User: The target is a bacterial protein annotated as "Signal peptide prediction", and the binder is a 63-residue minibinder.

Target sequence: MPFALRYVWASPCTALGLCLASPAFLFGATARVVDGVIEIAFSPHKTPAVVRRALPFAAITFGHMVLGTSEKELDRLRTHERAHVRQYERWGILFFAAYPAASLWQWLAGRRPYMDNGFEVQAREEASE

Starting binder sequence: NYLHRKREELYGEFLAEVEEGQRIMVALFPGASPFEPEEIRALVRESAEDEVEREEAELEAAQ

The predicted pose of the binder on its target:
């Protein structure tokens, strides 16, 4: 699939991510573009720790956008989250259903819903974790 | 001693809060990645220290 089609296919997910992340800019978040992906990070100097703690994870990807609790977290997770970007490029908006279904499948099988989720296994493999 | 115990209480409360939320949410939200254990500890420690500093300032202002 050409690069342009990947962006278009994932764009509803990217748009949702940008909408959900837009309030972060009121709390001192900044944005940058790294390798065709928008990276949005809170600032430890401007964003209160209570706000940064309100995110129940270090980073989250929506299409071609990644929101993280700091630039340090985004730098550390960049390769991992890029695996999720590629998953959004493949699945488009259907990823919002496929991912929790994969977690539920693992949970029903008596396995770990996050750690054994196939999408997360793939991301860890691609990031050499 | 009070501020020291308060810091330890807040650390425990914030740690539990982050760990529980993270455990559930990373399994539900595609593209969500958990904190590393040291990152959780650092964030929680900072939060506890910020709250203790706020209380300390309030106590000083009340004198």
């Amino acid at each position: 699939m050409p690069f342009a089609l990947r962006y278009v296919w994932a764009s509803p997910c990217t748009a949702l991510g940008l909408c959900l992340a837009s309030p972060a800019f009121l709390f001192g978040a900044t944005a940058r573009v790294v390798d065709g992906v928008i990276e949005i990070a809170f600032s430890p100097h401007k964003t209160p720790a209570v706000v940064r703690r309100a995110l129940p994870f270090a980073a989250i990807t929506f299409g071609h956008m990644v929101l993280g609790t700091s630039e340090k977290e985004l730098d550390r997770l960049r390769t991992h989250e890029r695996a999720h970007v590629r998953q959004y490029e493949r699945w488009g908006i259907l990823f919002f259903a496929a991912y929790p279904a994969a977690s539920l499948w693992q949970w029903l099988a008596g396995r770990r819903p996050y750690m054994d989720n196939g999408f997360e296994v793939q991301a860890r493999e691609e990031a050499s974790e | 001693n009070y501020l020291h115990r308060k810091r330890e209480e807040l650390y425990g409360e914030f740690l539990a809060e982050v760990e529980e939320g993270q455990r559930i949410m990373v399994a539900l939200f595609p593209g969500a990645s958990p904190f590393e254990p040291e990152e959780i500890r650092a964030l929680v420690r900072e939060s506890a220290e910020d709250e203790v500093e706020r209380e300390e300032a309030e106590l000083e202002a009340a004198q």

What is the site like?

Reply: It centers on a largely hydrophobic target loop and strand, from L55 to F62. Nearby target helices supply charged residues, including R52, R53 and R76, and aromatic ones, including Y88, Y99 and Y114. The binder meets this surface with two helices and their connecting loop. All structures and outcomes here are computed, with no measured affinities behind them.

User: What does the binder replacement P34W do?

Reply: P34W is predicted to weaken binding greatly compared with the starting design. The loop proline rests against target Y114, whereas the tryptophan mutant cannot be placed reliably on the target, so its contacts are unknown. Proline's compact, rigid ring may shape the loop in a way that bulky tryptophan cannot.

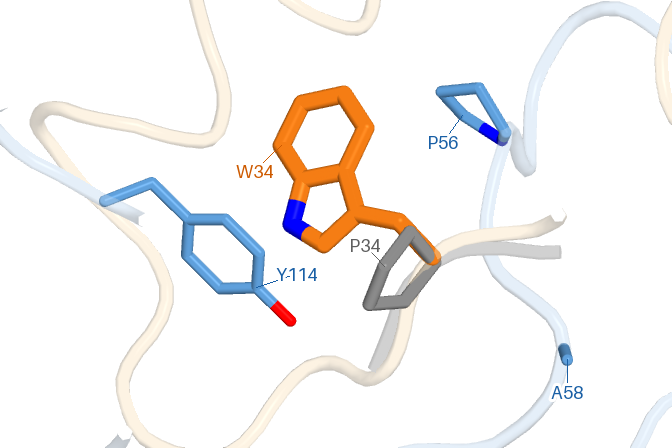
P34W near target P56, A58 and Y114, with the old side chain gray, the new one orange and target residues blue. Only one of the repeated predictions is pictured each time, with dashes for its possible hydrogen bonds; the description keeps to bonds found in a majority of the models.

User: How does V18F in the first helix fare?

Reply: This mutant is a better predicted binder and becomes the best design so far. Valine lies against target R53, while phenylalanine only grazes target L55. Target R53 trades its salt bridge with binder E17 for one with binder D50, and binder P34 gains a backbone hydrogen bond to target R76. The benefit may come from this wider adjustment, since the ring's own contact explains little.

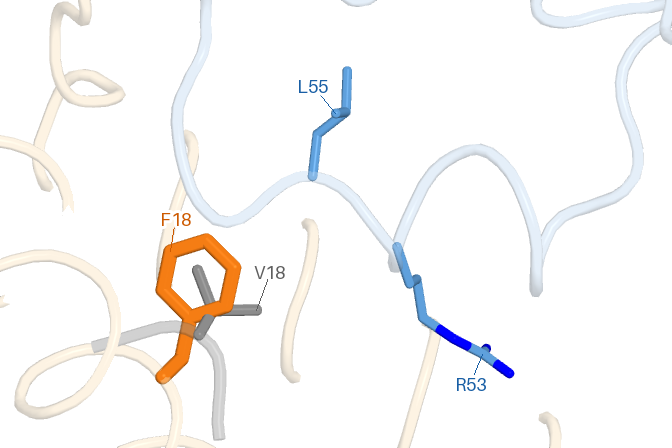
V18F beside target R53 and L55.

User: What about V26G, near the end of that helix?

Reply: The predicted effect is negative, so valine stays. Glycine preserves the backbone hydrogen bond to target Y99 but has no side chain to lay against target Y114. Binder G31 also loses its backbone hydrogen bond with target T61. Lost packing and added flexibility plausibly unsettle the adjoining loop.

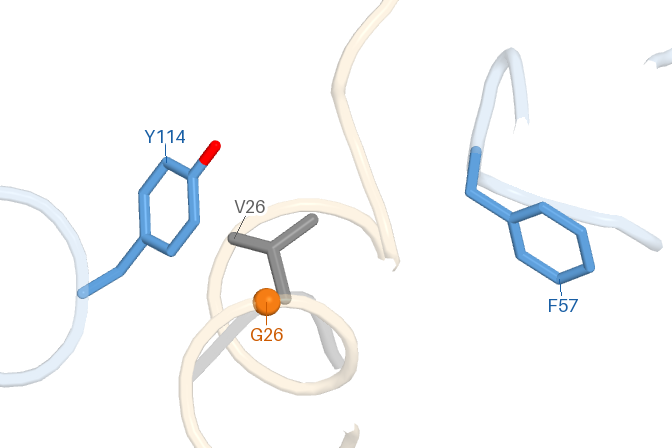
V26G with target F57 and Y114.

User: And F29V in the binder's loop?

Reply: F29V is predicted to strengthen binding and is carried forward with V18F. Either side chain only brushes target I60 and Y99, so the local contacts do not explain the gain. Elsewhere, binder F14 and F18 settle against target R53, and F18 reaches target P56, although binder A27 and A32 lose some packing. The smaller residue may let the first helix seat differently.

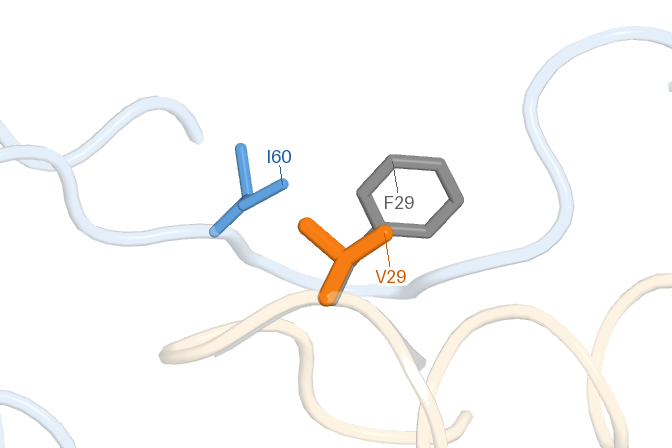
F29V next to target I60.

User: What happens with F14W in the first helix?

Reply: Predicted binding is essentially unchanged, and phenylalanine stays. Both rings lie against target R53, a pairing that suits arginine's flat, positive end. Binder F18 gains contact with target L55 while binder S47 loses its hydrogen bond to target R53, with no evident net benefit.

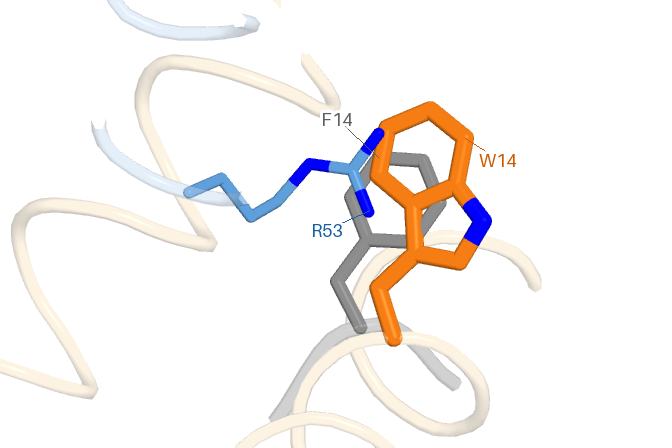
F14W alongside target R53.

User: How about the loop replacement F35M?

Reply: Its predicted effect is positive, so the best design so far now carries V18F, F29V and F35M. Methionine keeps the ring's contacts with target F57, A58 and T69 but no longer touches target E73. A flexible hydrophobic chain may fit this patch without crowding the charged glutamate.

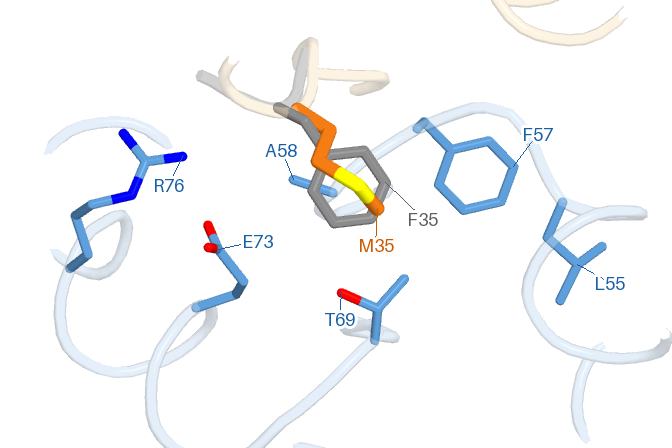
F35M among target F57, A58, T69 and E73.

User: What does F18I do?

Reply: It gives a poorer predicted binder, and F18 is retained. Phenylalanine spans target R53 and P56, while isoleucine reaches only R53. Binder M35 also shifts from target A58 and T69 toward P56. Since valine and isoleucine both trail phenylalanine here, the position seems to prefer a ring's reach to a shorter, branched chain.

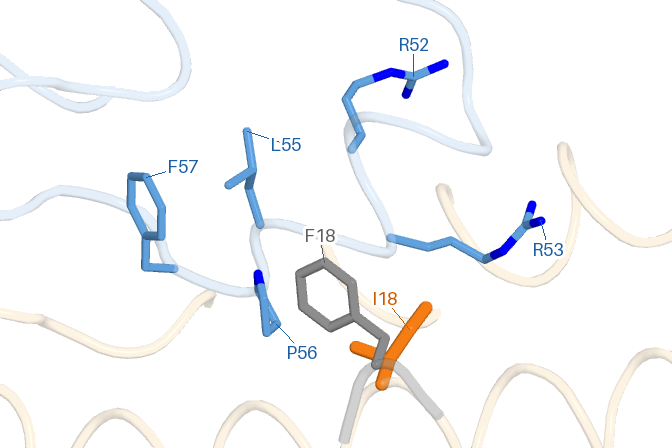
F18I with target R53, L55 and P56.

User: What about V26L?

Reply: The predicted effect is neutral, so V26 remains. Like valine, leucine touches target Y114 and hydrogen-bonds through its backbone to target Y99. Its extra carbon finds no new partner, which may be why it adds nothing.

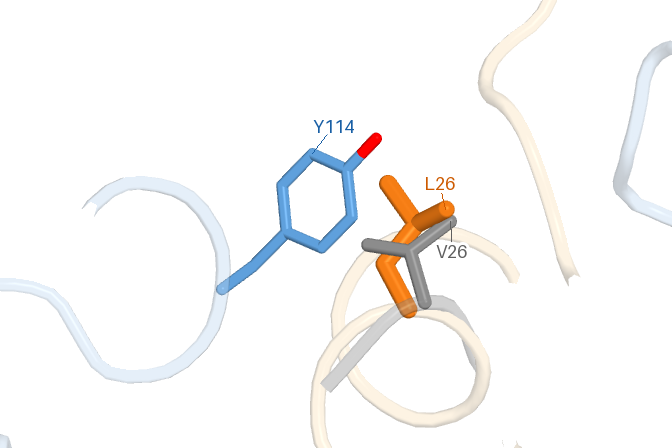
V26L beside target Y114.

User: And E17I in the first helix?

Reply: E17I leaves predicted binding about the same and is not adopted. In the best design so far, the glutamate forms a salt bridge with target R53, whereas isoleucine has no lasting contact with the target. That bridge appears dispensable, perhaps because water competes for both charges.

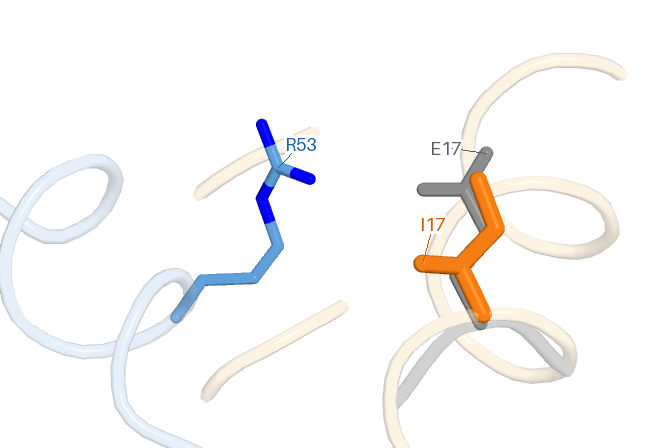
E17I near target R53.

User: How does S47I in the second helix fare?

Reply: S47I is predicted to weaken binding, so serine stays. Both residues touch target A49, but isoleucine substitutes nonpolar contact for serine's hydrogen bond to target R53. Binder L43 also loses contact with target A49 and R53. The F14W mutant loses the same hydrogen bond without a penalty, so the added bulk and its effect on neighbors probably matter too.

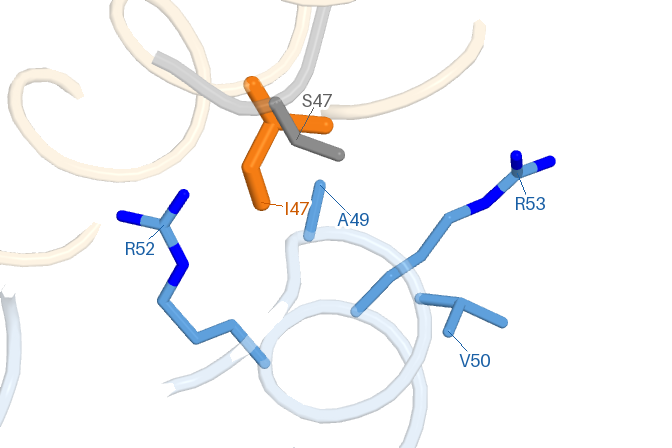
S47I with target A49, V50, R52 and R53.

User: What happens with V26A?

Reply: This mutant is a comparable predicted binder, and valine is kept. Alanine still reaches target Y114 and preserves the backbone hydrogen bond to target Y99. Among the residues tried here, only glycine loses the Y114 contact and only glycine fares worse, suggesting that a methyl group is enough for packing or helix support.

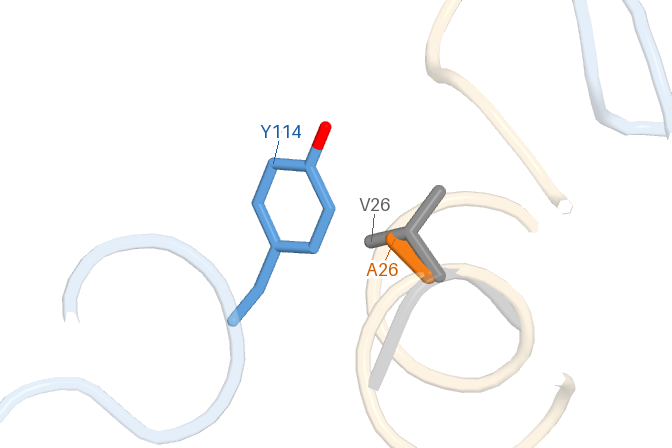
V26A next to target Y114.

User: What about L28Y, at the end of the first helix?

Reply: Predicted binding holds roughly level, so leucine stays. Leucine skims target Y99 and P100, while tyrosine sits more fully against target P100 and S103. Meanwhile, binder V29 loses its packing with target I60, as does binder P30 with target Y88. The gains and losses may cancel.

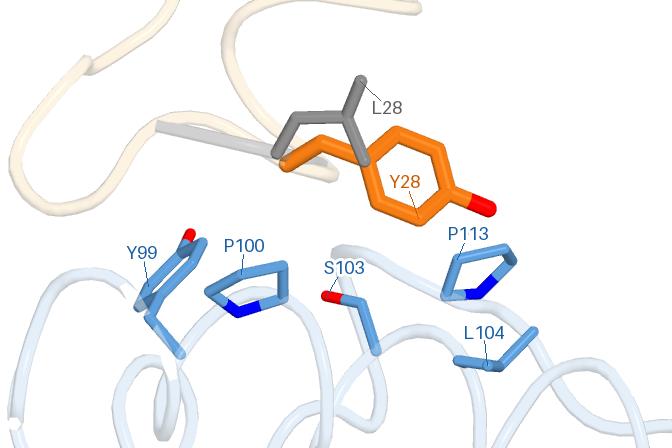
L28Y near target Y99, P100 and S103.

User: What does F14Y do?

Reply: F14Y has no appreciable predicted effect and is not carried forward. Tyrosine rests against target R53 just as phenylalanine does, and its hydroxyl adds no contact. As with tryptophan, the aromatic face seems to be the useful feature.

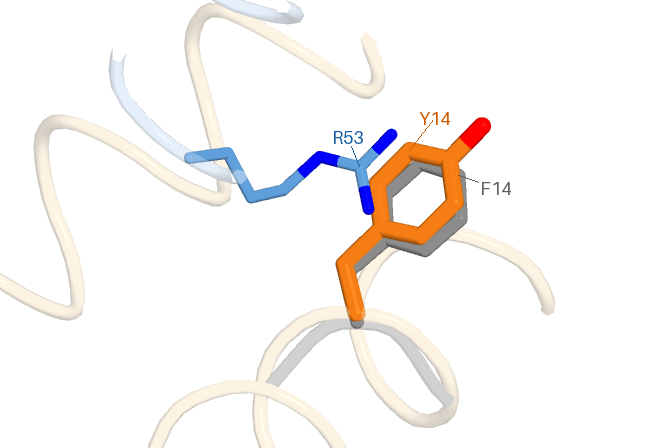
F14Y beside target R53.

User: And F14R?

Reply: The predicted effect is negative, and F14 stays. Arginine still touches target R53 but puts a positive charge beside it, where the three aromatic residues offer a neutral ring. Repulsion is the likely cause. R53 also switches its salt bridge from binder E17 to binder E51, though E17I suggests that losing the original bridge costs little.

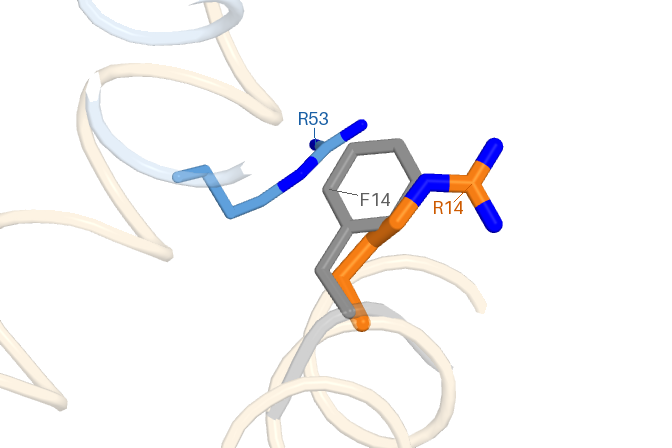
F14R alongside target R53.

User: How about L43F in the second helix?

Reply: It is about as good a predicted binder, so leucine remains. Phenylalanine keeps the contacts with target R52 and R53 but gives up target A49. Elsewhere, binder P34 gains a backbone hydrogen bond to target R76, while binder M35 leaves target A58 and T69. The ring seems to redistribute contacts without improving the overall fit.

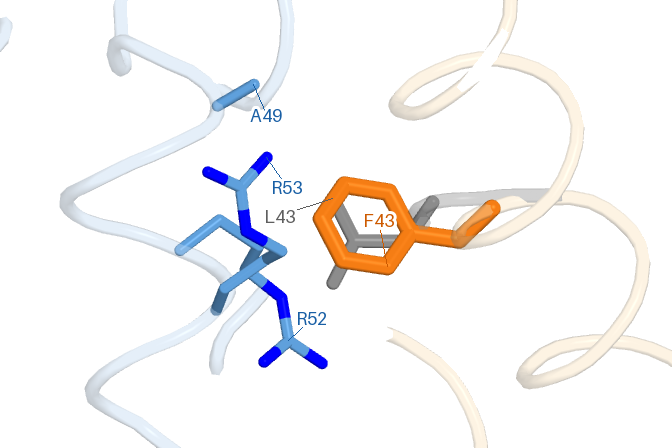
L43F with target A49, R52 and R53.

User: What happens with E36K in the loop?

Reply: Predicted binding hardly changes, and glutamate is retained. Its salt bridge with target R76 gives way to a lysine lying against that arginine, with like charges close together. The contacts do not explain why this is tolerated, though a flexible, water-exposed lysine might soften the repulsion.

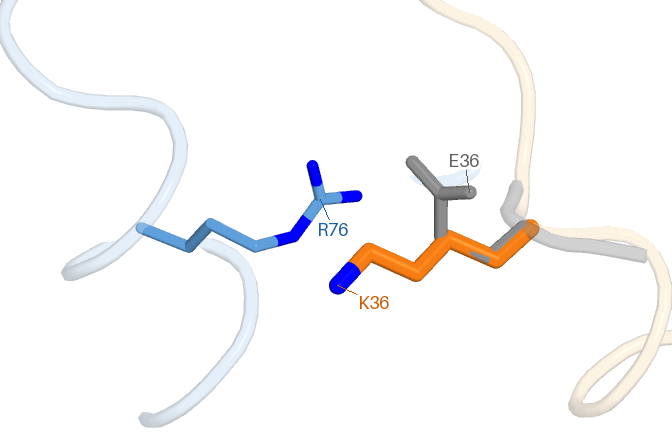
E36K next to target R76.

User: What does R45M in the second helix do?

Reply: The predicted effect is neutral, so arginine stays. Neither side chain makes a persistent contact with the target, which fits a position that contributes little to the interface.

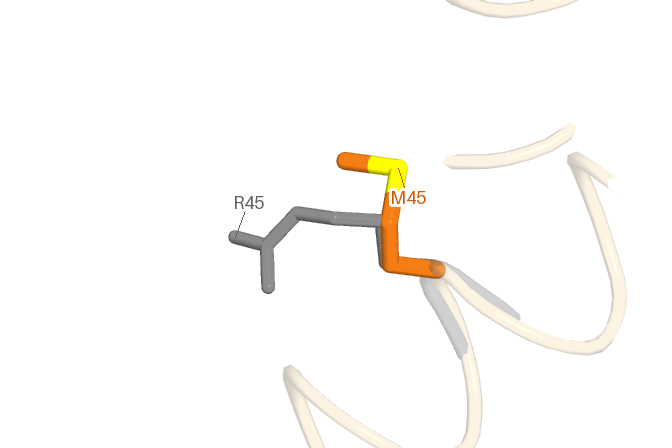
R45M, with no target residue close enough to be drawn.

User: How does S33Y in the loop fare?

Reply: S33Y is predicted to leave binding much as it is, and serine is kept. Tyrosine exchanges serine's hydrogen bond to target E81 for packing against target L77 and H80, while binder M25, V29 and M35 lose some contact. The backbone hydrogen bonds with target A58 and A59 persist, and they may matter more than the side chain.

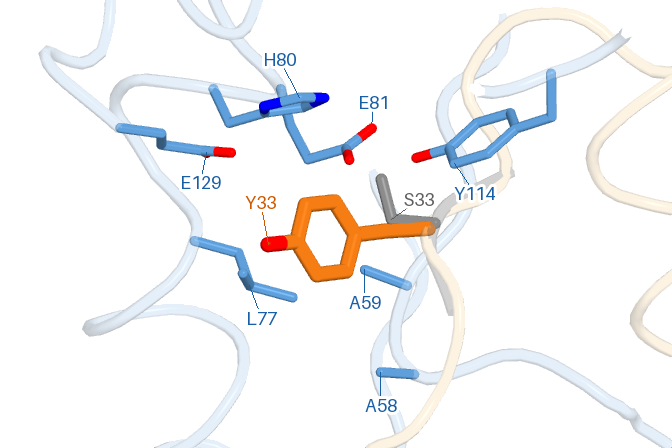
S33Y among target A58, A59, L77, H80 and E81.

User: Which design is best overall?

Reply: The mutant combining V18F, F29V and F35M, which is a far better predicted binder than the starting design and has a confidently modelled interface.

Its sequence: NYLHRKREELYGEFLAEFEEGQRIMVALVPGASPMEPEEIRALVRESAEDEVEREEAELEAAQ

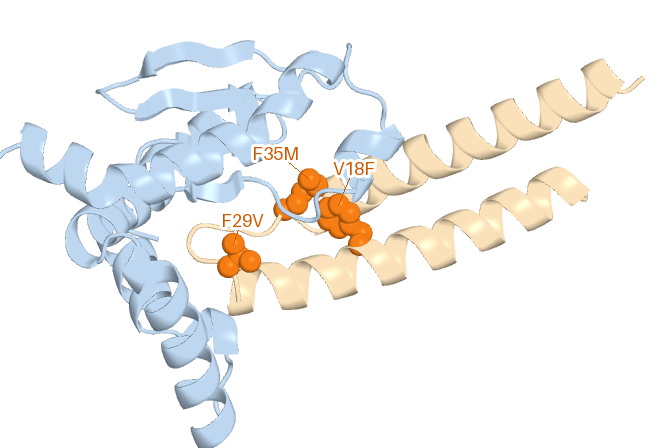
The whole final complex, with the target pale blue, the binder pale orange and the side chains that differ from the start as orange spheres.

User: What does this target want from a binder?

Reply: The predictions favor a loop that pairs its backbone with the target's, through binder G31 to target T61 and binder S33 to target A58 and A59. Binder P30 nestles among target Y88, F95, F96 and Y99, though no replacement tests it, and binder P34 meets target Y114. Along this loop, valine at 29 and methionine at 35 are preferred to phenylalanine.

On the binder's helices, the predictions favor an aromatic ring at 14 against target R53, phenylalanine at 18 spanning target R53 and P56, and at least a small nonpolar side chain at 26 against target Y114. Leucine or phenylalanine serves at 43, and small, polar serine suits 47. The salt bridges from binder E17 and E36 each appear optional.

The binder replacements to avoid, because they are predicted to weaken binding, are tryptophan at 34 above all, then glycine at 26, arginine at 14, and isoleucine at 18 or 47.